The target is an endonuclease domain-containing protein from Saprospirales, possibly a single domain of the full protein. Its binding site combines helical surfaces with an exposed strand edge.

Target sequence: MSYKTVLELARWMRTNPTPAEQIFWSKVRNKKFYGLKFYRQYIIEHSNILGSKSFFISDFYCHQGKTIIEIDGDIHHYQMEYDQLREERLIEMEYNILRFENDLVLNNWNAVESELKRKLLL

Starting nanobody (VHH) sequence: EVQLVESGGGQVETGGSLRLSCQASGSGYILENSAWFRQRPGKEREFVATINQAGDKTTYGSSVKGRFTISRDNAKSTVYLQMNSLKPEDTAVYYCYALIRKILSWGQGTQVTVSS

Predicted complex (target, then binder):
């Protein structure tokens, strides 16, 4: 199975964005956040066993600082095993991970903006 | 490592039926958008079917359309592949491919053998 076919399917596998993800995107799209380029639902190949590729799908990604941004409805998530394994692997791949709660993105963009500036620009 | 687990494979005669199931290892996980693939002897892994998380959008490979049905039961966190009118050329290892909490992973596979 070709890489192109598996990657096309991975793109199809993406879910619809949440309201918080839509707000985040509206603030950062088109380089609106200090000229930085953001990607939404960024696909990261994390393994390739005999041509059988597996991927992580992140909420957002910015090349500055190789930073993944996750907008999470439950930061103390009950599916911690999957989250922990994914996070450990992303750290091994040298990604930085920045997490925001849905409520913060929905109700206090200034706090999100301040933390993004601190992590991405300083 | 978290894995997808397929079940329901086995041996069946031509014209028979089987139903495959796919679940995540561990408890409380939901399979999101999902697919079935298969690998026939000596061939590369090939697409069989897809289903979205809501269960209202499906697609099929041309060789299985009309004979196979992908479905899901979200209360049981399970994706199914109903395989009817089976042929010897359907003999393959069948793999689940599904999204769980931003991880898109392959299952271990289940063997389906269709005898003449």
């Amino acid at each position: 199975m070709s890489y192109k076919t598996v990657l096309e399917l991975a793109r199809w596998m993406r879910t619809n964005p949440t309201p918080a993800e839509q707000i985040f995107w509206s603030k950062v799209r088109n380089k609106k956040f200090y000229g930085l380029k953001f990607y939404r639902q960024y696909i990261i190949e994390h393994s390739n066993i005999l041509g059988s590729k597996s991927f992580f799908i992140s909420d957002f990604y910015c090349h500055q600082g190789k930073t993944i941004i996750e907008i999470d409805g439950d930061i103390h998530h009950y599916q911690m095993e999957y989250d922990q394994l994914r996070e450990e692997r992303l750290i091994e791949m040298e990604y930085n991970i920045l997490r925001f709660e849905n409520d913060l993105v929905l109700n206090n963009w200034n706090a999100v903006e301040s933390e993004l500036k601190r992590k991405l620009l300083l | 490592e978290v894995q997808l687990v397929e079940s329901g494979g086995g041996q069946v005669e031509t014209g028979g039926s089987l139903r495959l199931s796919c679940q995540a290892s561990g408890s409380g996980y939901i399979l999101e958008n999902s697919a079935w693939f298969r690998q026939r002897p000596g061939k590369e892994r090939e697409f069989v079917a897809t289903i979205n998380q809501a269960g209202d959008k499906t697609t099929y490979g041309s060789s299985v359309k009309g004979r196979f049905t992908i479905s899901r039961d979200n209360a049981k966190s399970t994706v199914y592949l109903q395989m009817n009118s089976l042929k010897p050329e359907d003999t393959a290892v069948y793999y689940c491919y599904a999204l769980i909490r931003k991880i898109l992973s392959w299952g271990q596979g289940t063997q389906v053998t269709v005898s003449s």

Numbering runs sequentially along each chain and follows no antibody scheme. All structures and effects on binding described here are computed, not measured.

Initially, the binder's CDR3 pairs its backbone with target F55 and I57, while CDR1 and CDR2 meet target W12. This design is the first running best.

## Trial 1

The substitutions are N to L at position 52, R to K at position 101 and L to M at position 104. Predicted affinity falls sharply, and no reliable pose emerges. The shorter lysine may not reproduce arginine's bonds to target Q79 and D83, but packing on target W12 and F55 could also suffer.

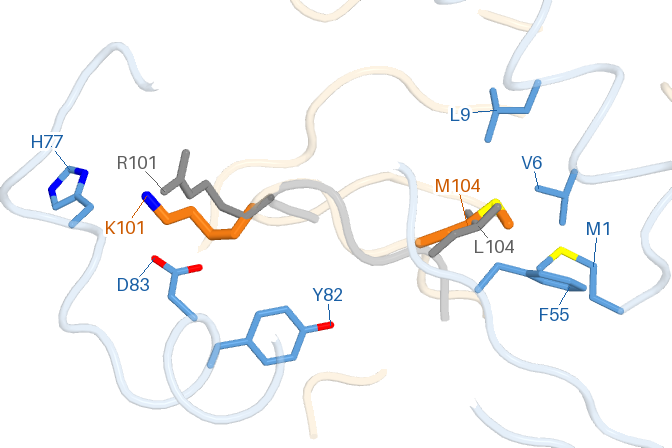
R to K at position 101 and L to M at position 104 (old side chains gray, new orange), with target F55, Y82 and D83 (blue). In every panel, a dashed line is a polar contact in that particular model; the text follows the consensus of the predictions, so the two can differ.

## Trial 2

With Y to D at position 29, Y to W at position 97 and I to Y at position 100, the variant greatly underperforms in silico. Its placement is uncertain. Binder Y29 and I100 originally lie against target Y82, whose ring probably makes a poor partner for aspartate.

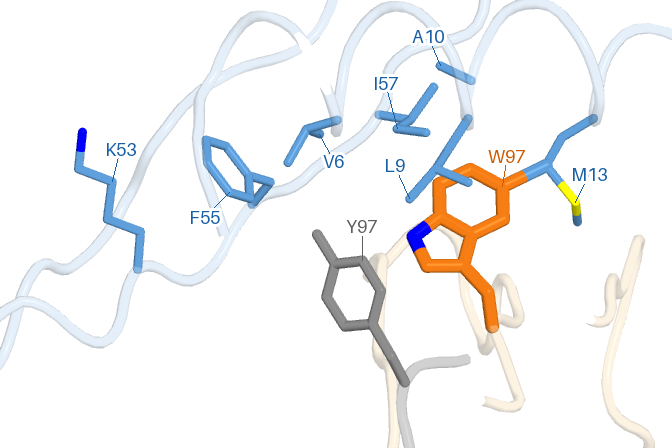
Y to W at position 97, with target L9 and K53.

## Trial 3

This trial combines R to S at position 101, K to Y at position 102 and I to L at position 103. Predicted affinity falls steeply, leaving no dependable model. A likely cause is removal of the positive charges that pair with target D59, E70 and D83.

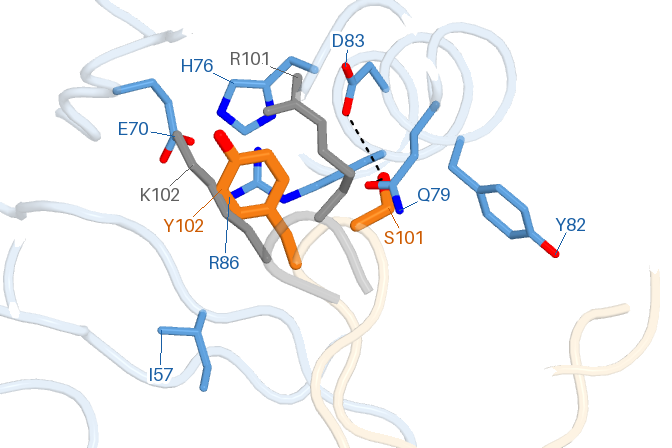
R to S at position 101 and K to Y at position 102, with target E70 and D83.

## Trial 4

After N to I at position 33, S to Y at position 34 and T to L at position 50, predicted affinity falls. The binder shifts, with I33 and L50 still against target W12 and binder Y34 finding no stable partner. Isoleucine cannot replace asparagine's hydrogen bonds to the backbone of target M13 and R14, which may contribute.

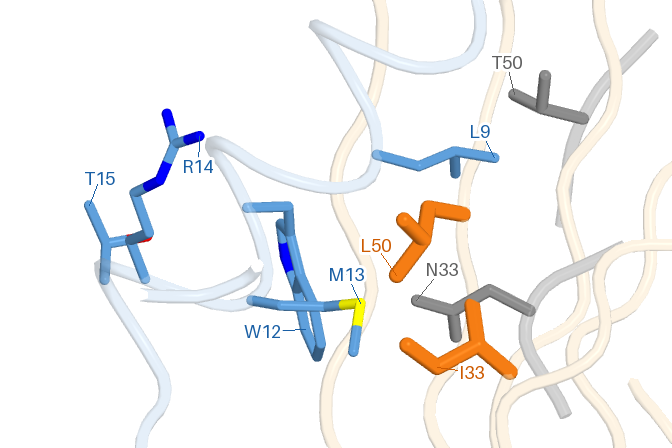
N to I at position 33 and T to L at position 50, with target W12 and M13.

## Trial 5

A variant carrying Y to W at position 29, E to R at position 32 and N to D at position 33 underperforms severely in silico. No pose is trustworthy. Aspartate cannot donate binder N33's hydrogen bonds, although the charge reversal beside target T15 could also matter.

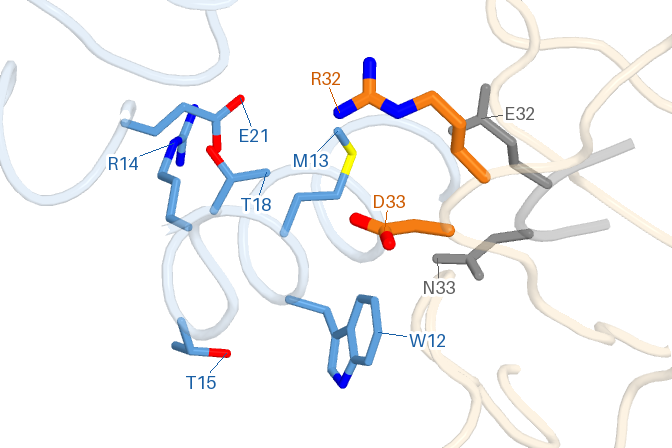
E to R at position 32 and N to D at position 33, with target M13, R14 and T15.

## Trial 6

The substitutions are N to Y at position 33, Y to W at position 97 and S to Y at position 105. Predicted affinity falls. In a shifted pose, binder Y33 adds contact with target L9, W97 meets target M1, T5 and V6, and Y105 has no lasting partner. The new packing apparently fails to offset lost hydrogen bonds to the target backbone.

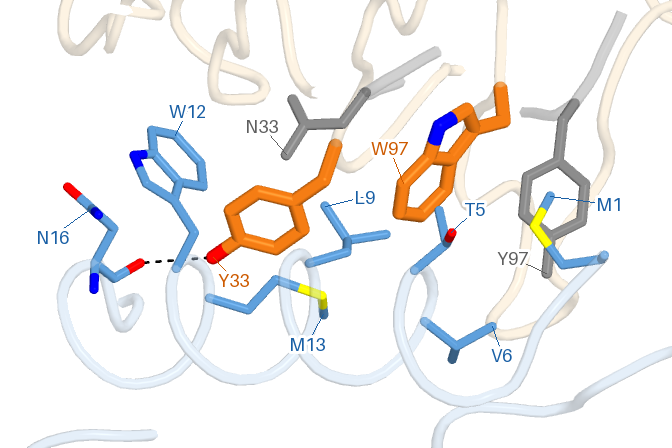
N to Y at position 33 and Y to W at position 97, with target V6, L9 and W12.

## Trial 7

With L to F at position 99, K to L at position 102 and S to G at position 105, predicted affinity falls sharply. The complex cannot be modelled reliably. Leucine cannot form binder K102's salt bridges to target D59 and E70, and phenylalanine may crowd target I57.

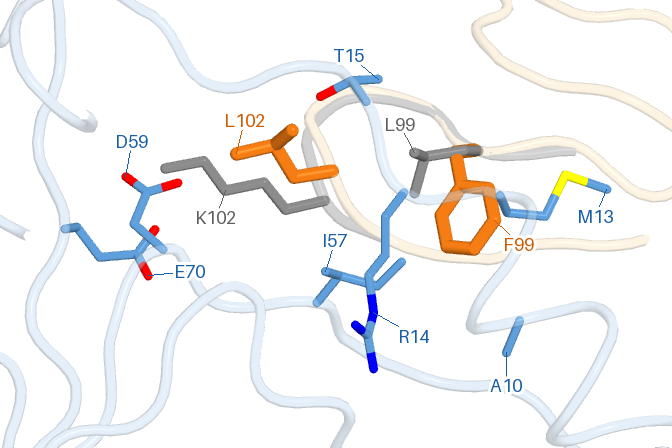
L to F at position 99 and K to L at position 102, overlaid on the earlier pose, with target I57, D59 and E70.

## Trial 8

Pairing N to D at position 33 with L to N at position 104 gives a variant that greatly underperforms in silico. It has no convincing pose. Binder L104 originally sits among target A10, M13 and F55, a nonpolar patch where burying an amide is probably costly.

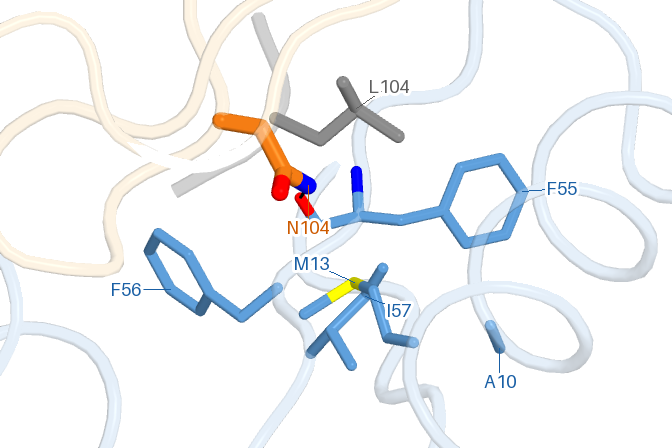
L to N at position 104, with target A10, M13 and F55.

## Trial 9

This trial makes Y to F at position 97, L to V at position 99 and I to L at position 100. Predicted affinity is essentially unchanged, and the starting design remains the running best. Packing on target L9, I57 and Y82 persists and extends to V6 and M13. Binder Y97's hydrogen bond to the target K53 backbone disappears, suggesting that it is dispensable or compensated.

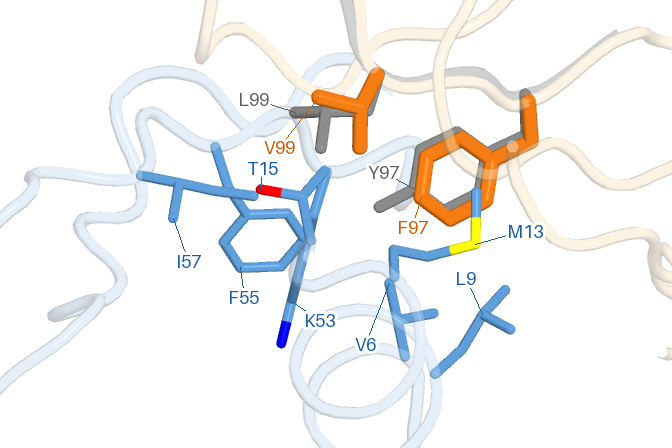
Y to F at position 97 and L to V at position 99, with target L9, K53 and I57.

## Trial 10

Following N to V at position 33, L to F at position 99 and I to R at position 103, predicted affinity falls steeply. The pose is unresolved. Binder I103 originally contacts target F56, Y82 and R86, so an arginine here may be repelled by R86.

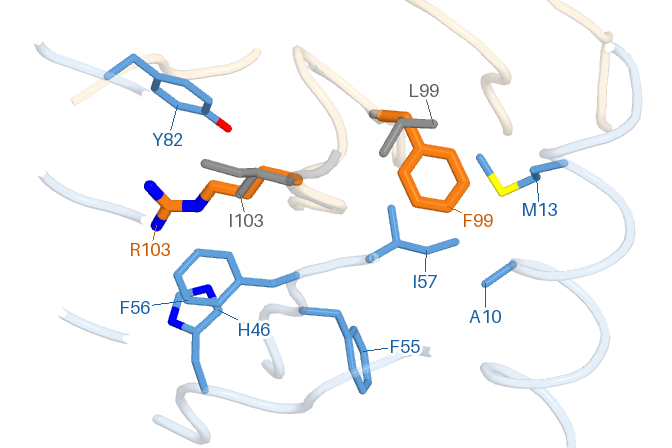
L to F at position 99 and I to R at position 103, with target F56, I57 and Y82.

## Trial 11

The substitutions are T to I at position 50 and Y to T at position 97. Predicted affinity rises, and both enter the running best. Binder I50 keeps contact with target W12, while the smaller T97 only grazes target L9.

The binder shifts, so that its K57 packs against target W12, its T59 hydrogen-bonds to that residue, and its F37 reaches target T5. Some CDR1 contacts are lost. A better fit around the tryptophan may explain the gain, though neither substitution is tested alone.

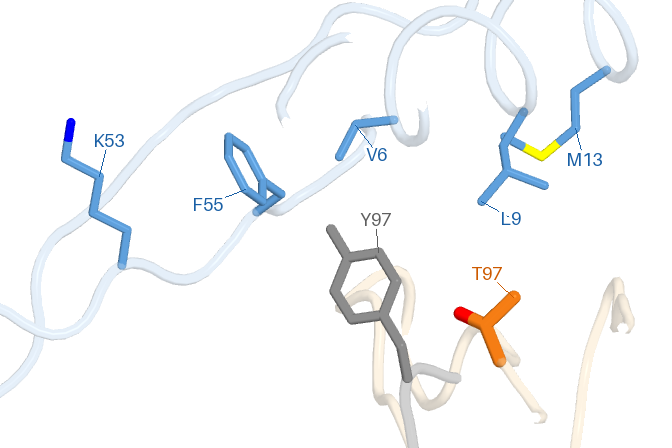
Y to T at position 97, with target L9 and K53.

## Trial 12

With K to I at position 57 and R to K at position 101, the variant underperforms the new running best in silico. Binder I57 retains target W12 but loses N16. Binder R101 forms salt bridges to both target D72 and D83, whereas lysine keeps only the latter. Arginine's broad charged group seems worthwhile despite its proximity to target R86 and R99.

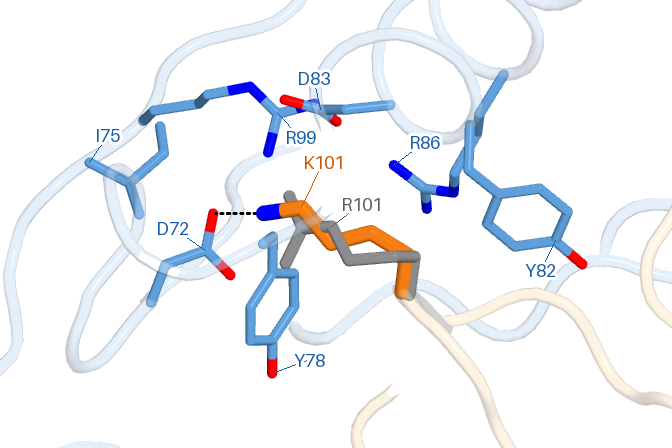
R to K at position 101, with target D72, D83 and R86.

## Trial 13

I to Q at position 50 accompanies I to H at position 103. Predicted affinity falls sharply, with no credible pose. Both replacements are more polar and may pack poorly where the isoleucines meet target W12, Y82 and R86.

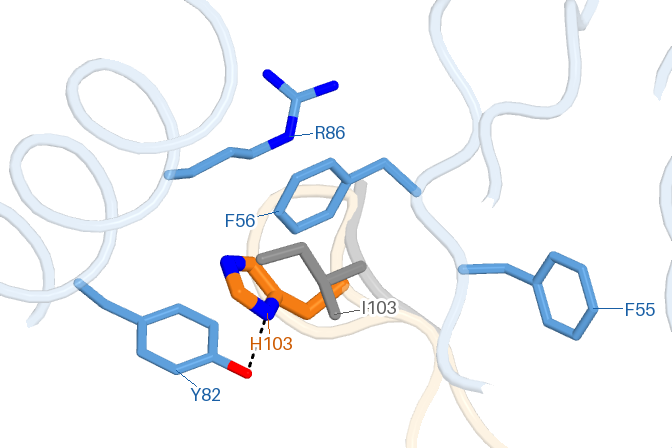
I to H at position 103, with target Y82 and R86.

## Trial 14

This trial combines Y to F at position 29, I to V at position 50 and I to E at position 103. The variant outperforms the running best in silico, and all three are carried forward. Binder E103 hydrogen-bonds to target H46 and Y82 while resting against F56. Binder F29 contacts target Y82 instead of Q79, and V50 stays on target W12. Glutamate's ability to accept hydrogen bonds plausibly helps, but its contribution is not isolated.

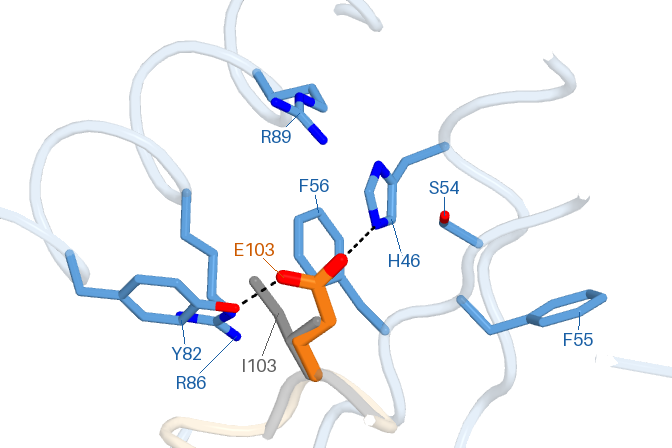
I to E at position 103, with target H46, F56 and Y82.

## Trial 15

After N to Y at position 52, L to I at position 99 and R to K at position 101, predicted affinity falls steeply. Binder I99 keeps leucine's partners, but Y52 scarcely reaches target W12 and K101 misses target D72. The pose also shifts, breaking binder T59's hydrogen bond to target W12. These losses probably add together.

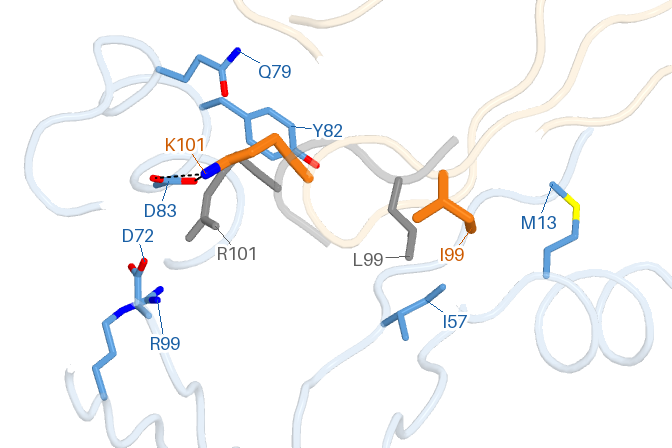
L to I at position 99 and R to K at position 101, with target I57, D72 and D83.

## Trial 16

A variant with T to R at position 59 and L to I at position 99 greatly underperforms in silico. Binder R59 touches target W12 without threonine's hydrogen bond. Binder I99 adds target L9, but R101 loses its packing on target D83 and its backbone hydrogen bond to target R86. The lost interactions appear to outweigh the added packing.

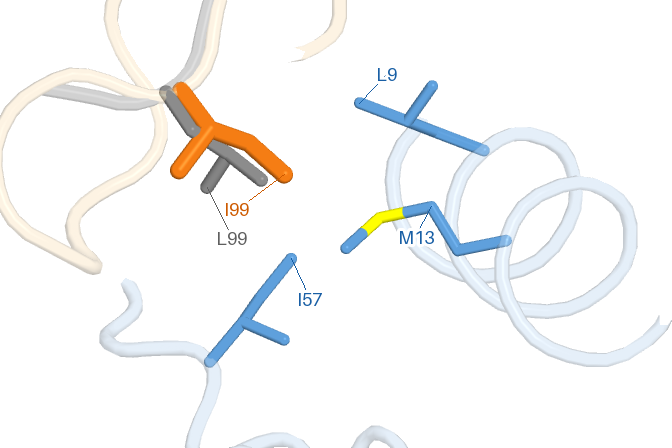
L to I at position 99, with target L9, M13 and I57.

## Trial 17

The substitutions are F to Y at position 29, N to V at position 52 and R to M at position 101. Predicted affinity falls sharply. Binder Y29 returns to target Q79, and V52 trades target W12 for N16. Neutral M101 forms no salt bridges to target D72 and D83, which probably compounds the loosened CDR2 hold on W12.

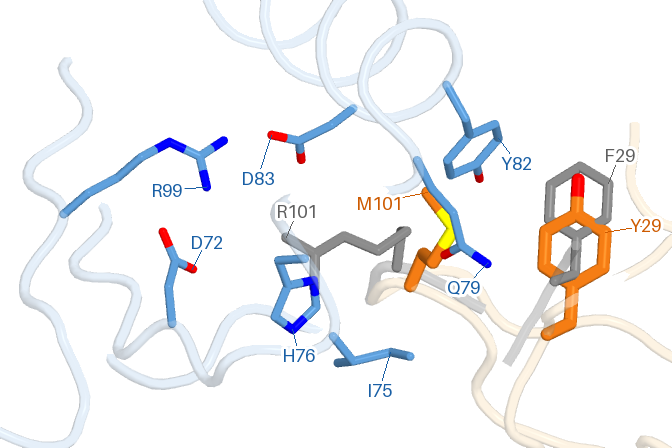
F to Y at position 29 and R to M at position 101, with target D72, Q79 and D83.

## Overall best design

The design from trial 14 is the overall best, with predicted affinity far above that of the start. It differs by binder F29, V50, T97 and E103.

Final sequence: EVQLVESGGGQVETGGSLRLSCQASGSGFILENSAWFRQRPGKEREFVAVINQAGDKTTYGSSVKGRFTISRDNAKSTVYLQMNSLKPEDTAVYYCTALIRKELSWGQGTQVTVSS

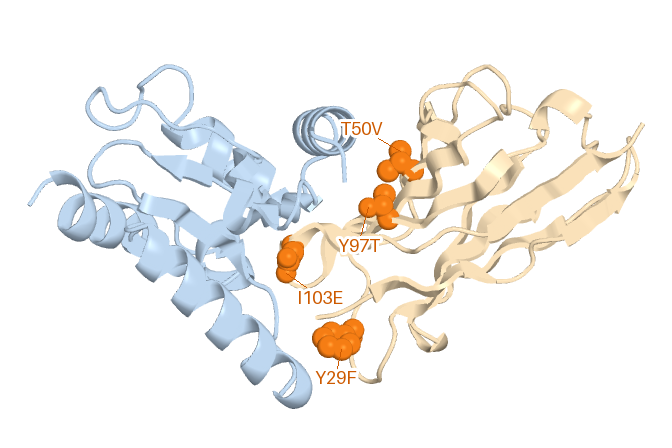
The final complex, with the target pale blue, the binder pale orange and the substituted side chains as orange spheres.

The predictions favor a CDR3 that pairs with the target's strand edge and matches the surrounding chemistry. This means arginine at binder position 101 for target D72 and D83, lysine at 102 for target D59, and glutamate at 103 for target H46 and Y82. Leucines at 99 and 104 cover nonpolar surface, and a small threonine suffices at 97.

They also favor enclosing target W12 with binder V50, N52, K57 and a hydrogen-bonding T59, and placing an aromatic ring at 29 against target Y82. They disfavor replacing binder N33, R101 or K102, enlarging the side chain at 97 or 99, and putting a polar residue at 104. Because every trial combines substitutions, these preferences for individual positions remain inferences.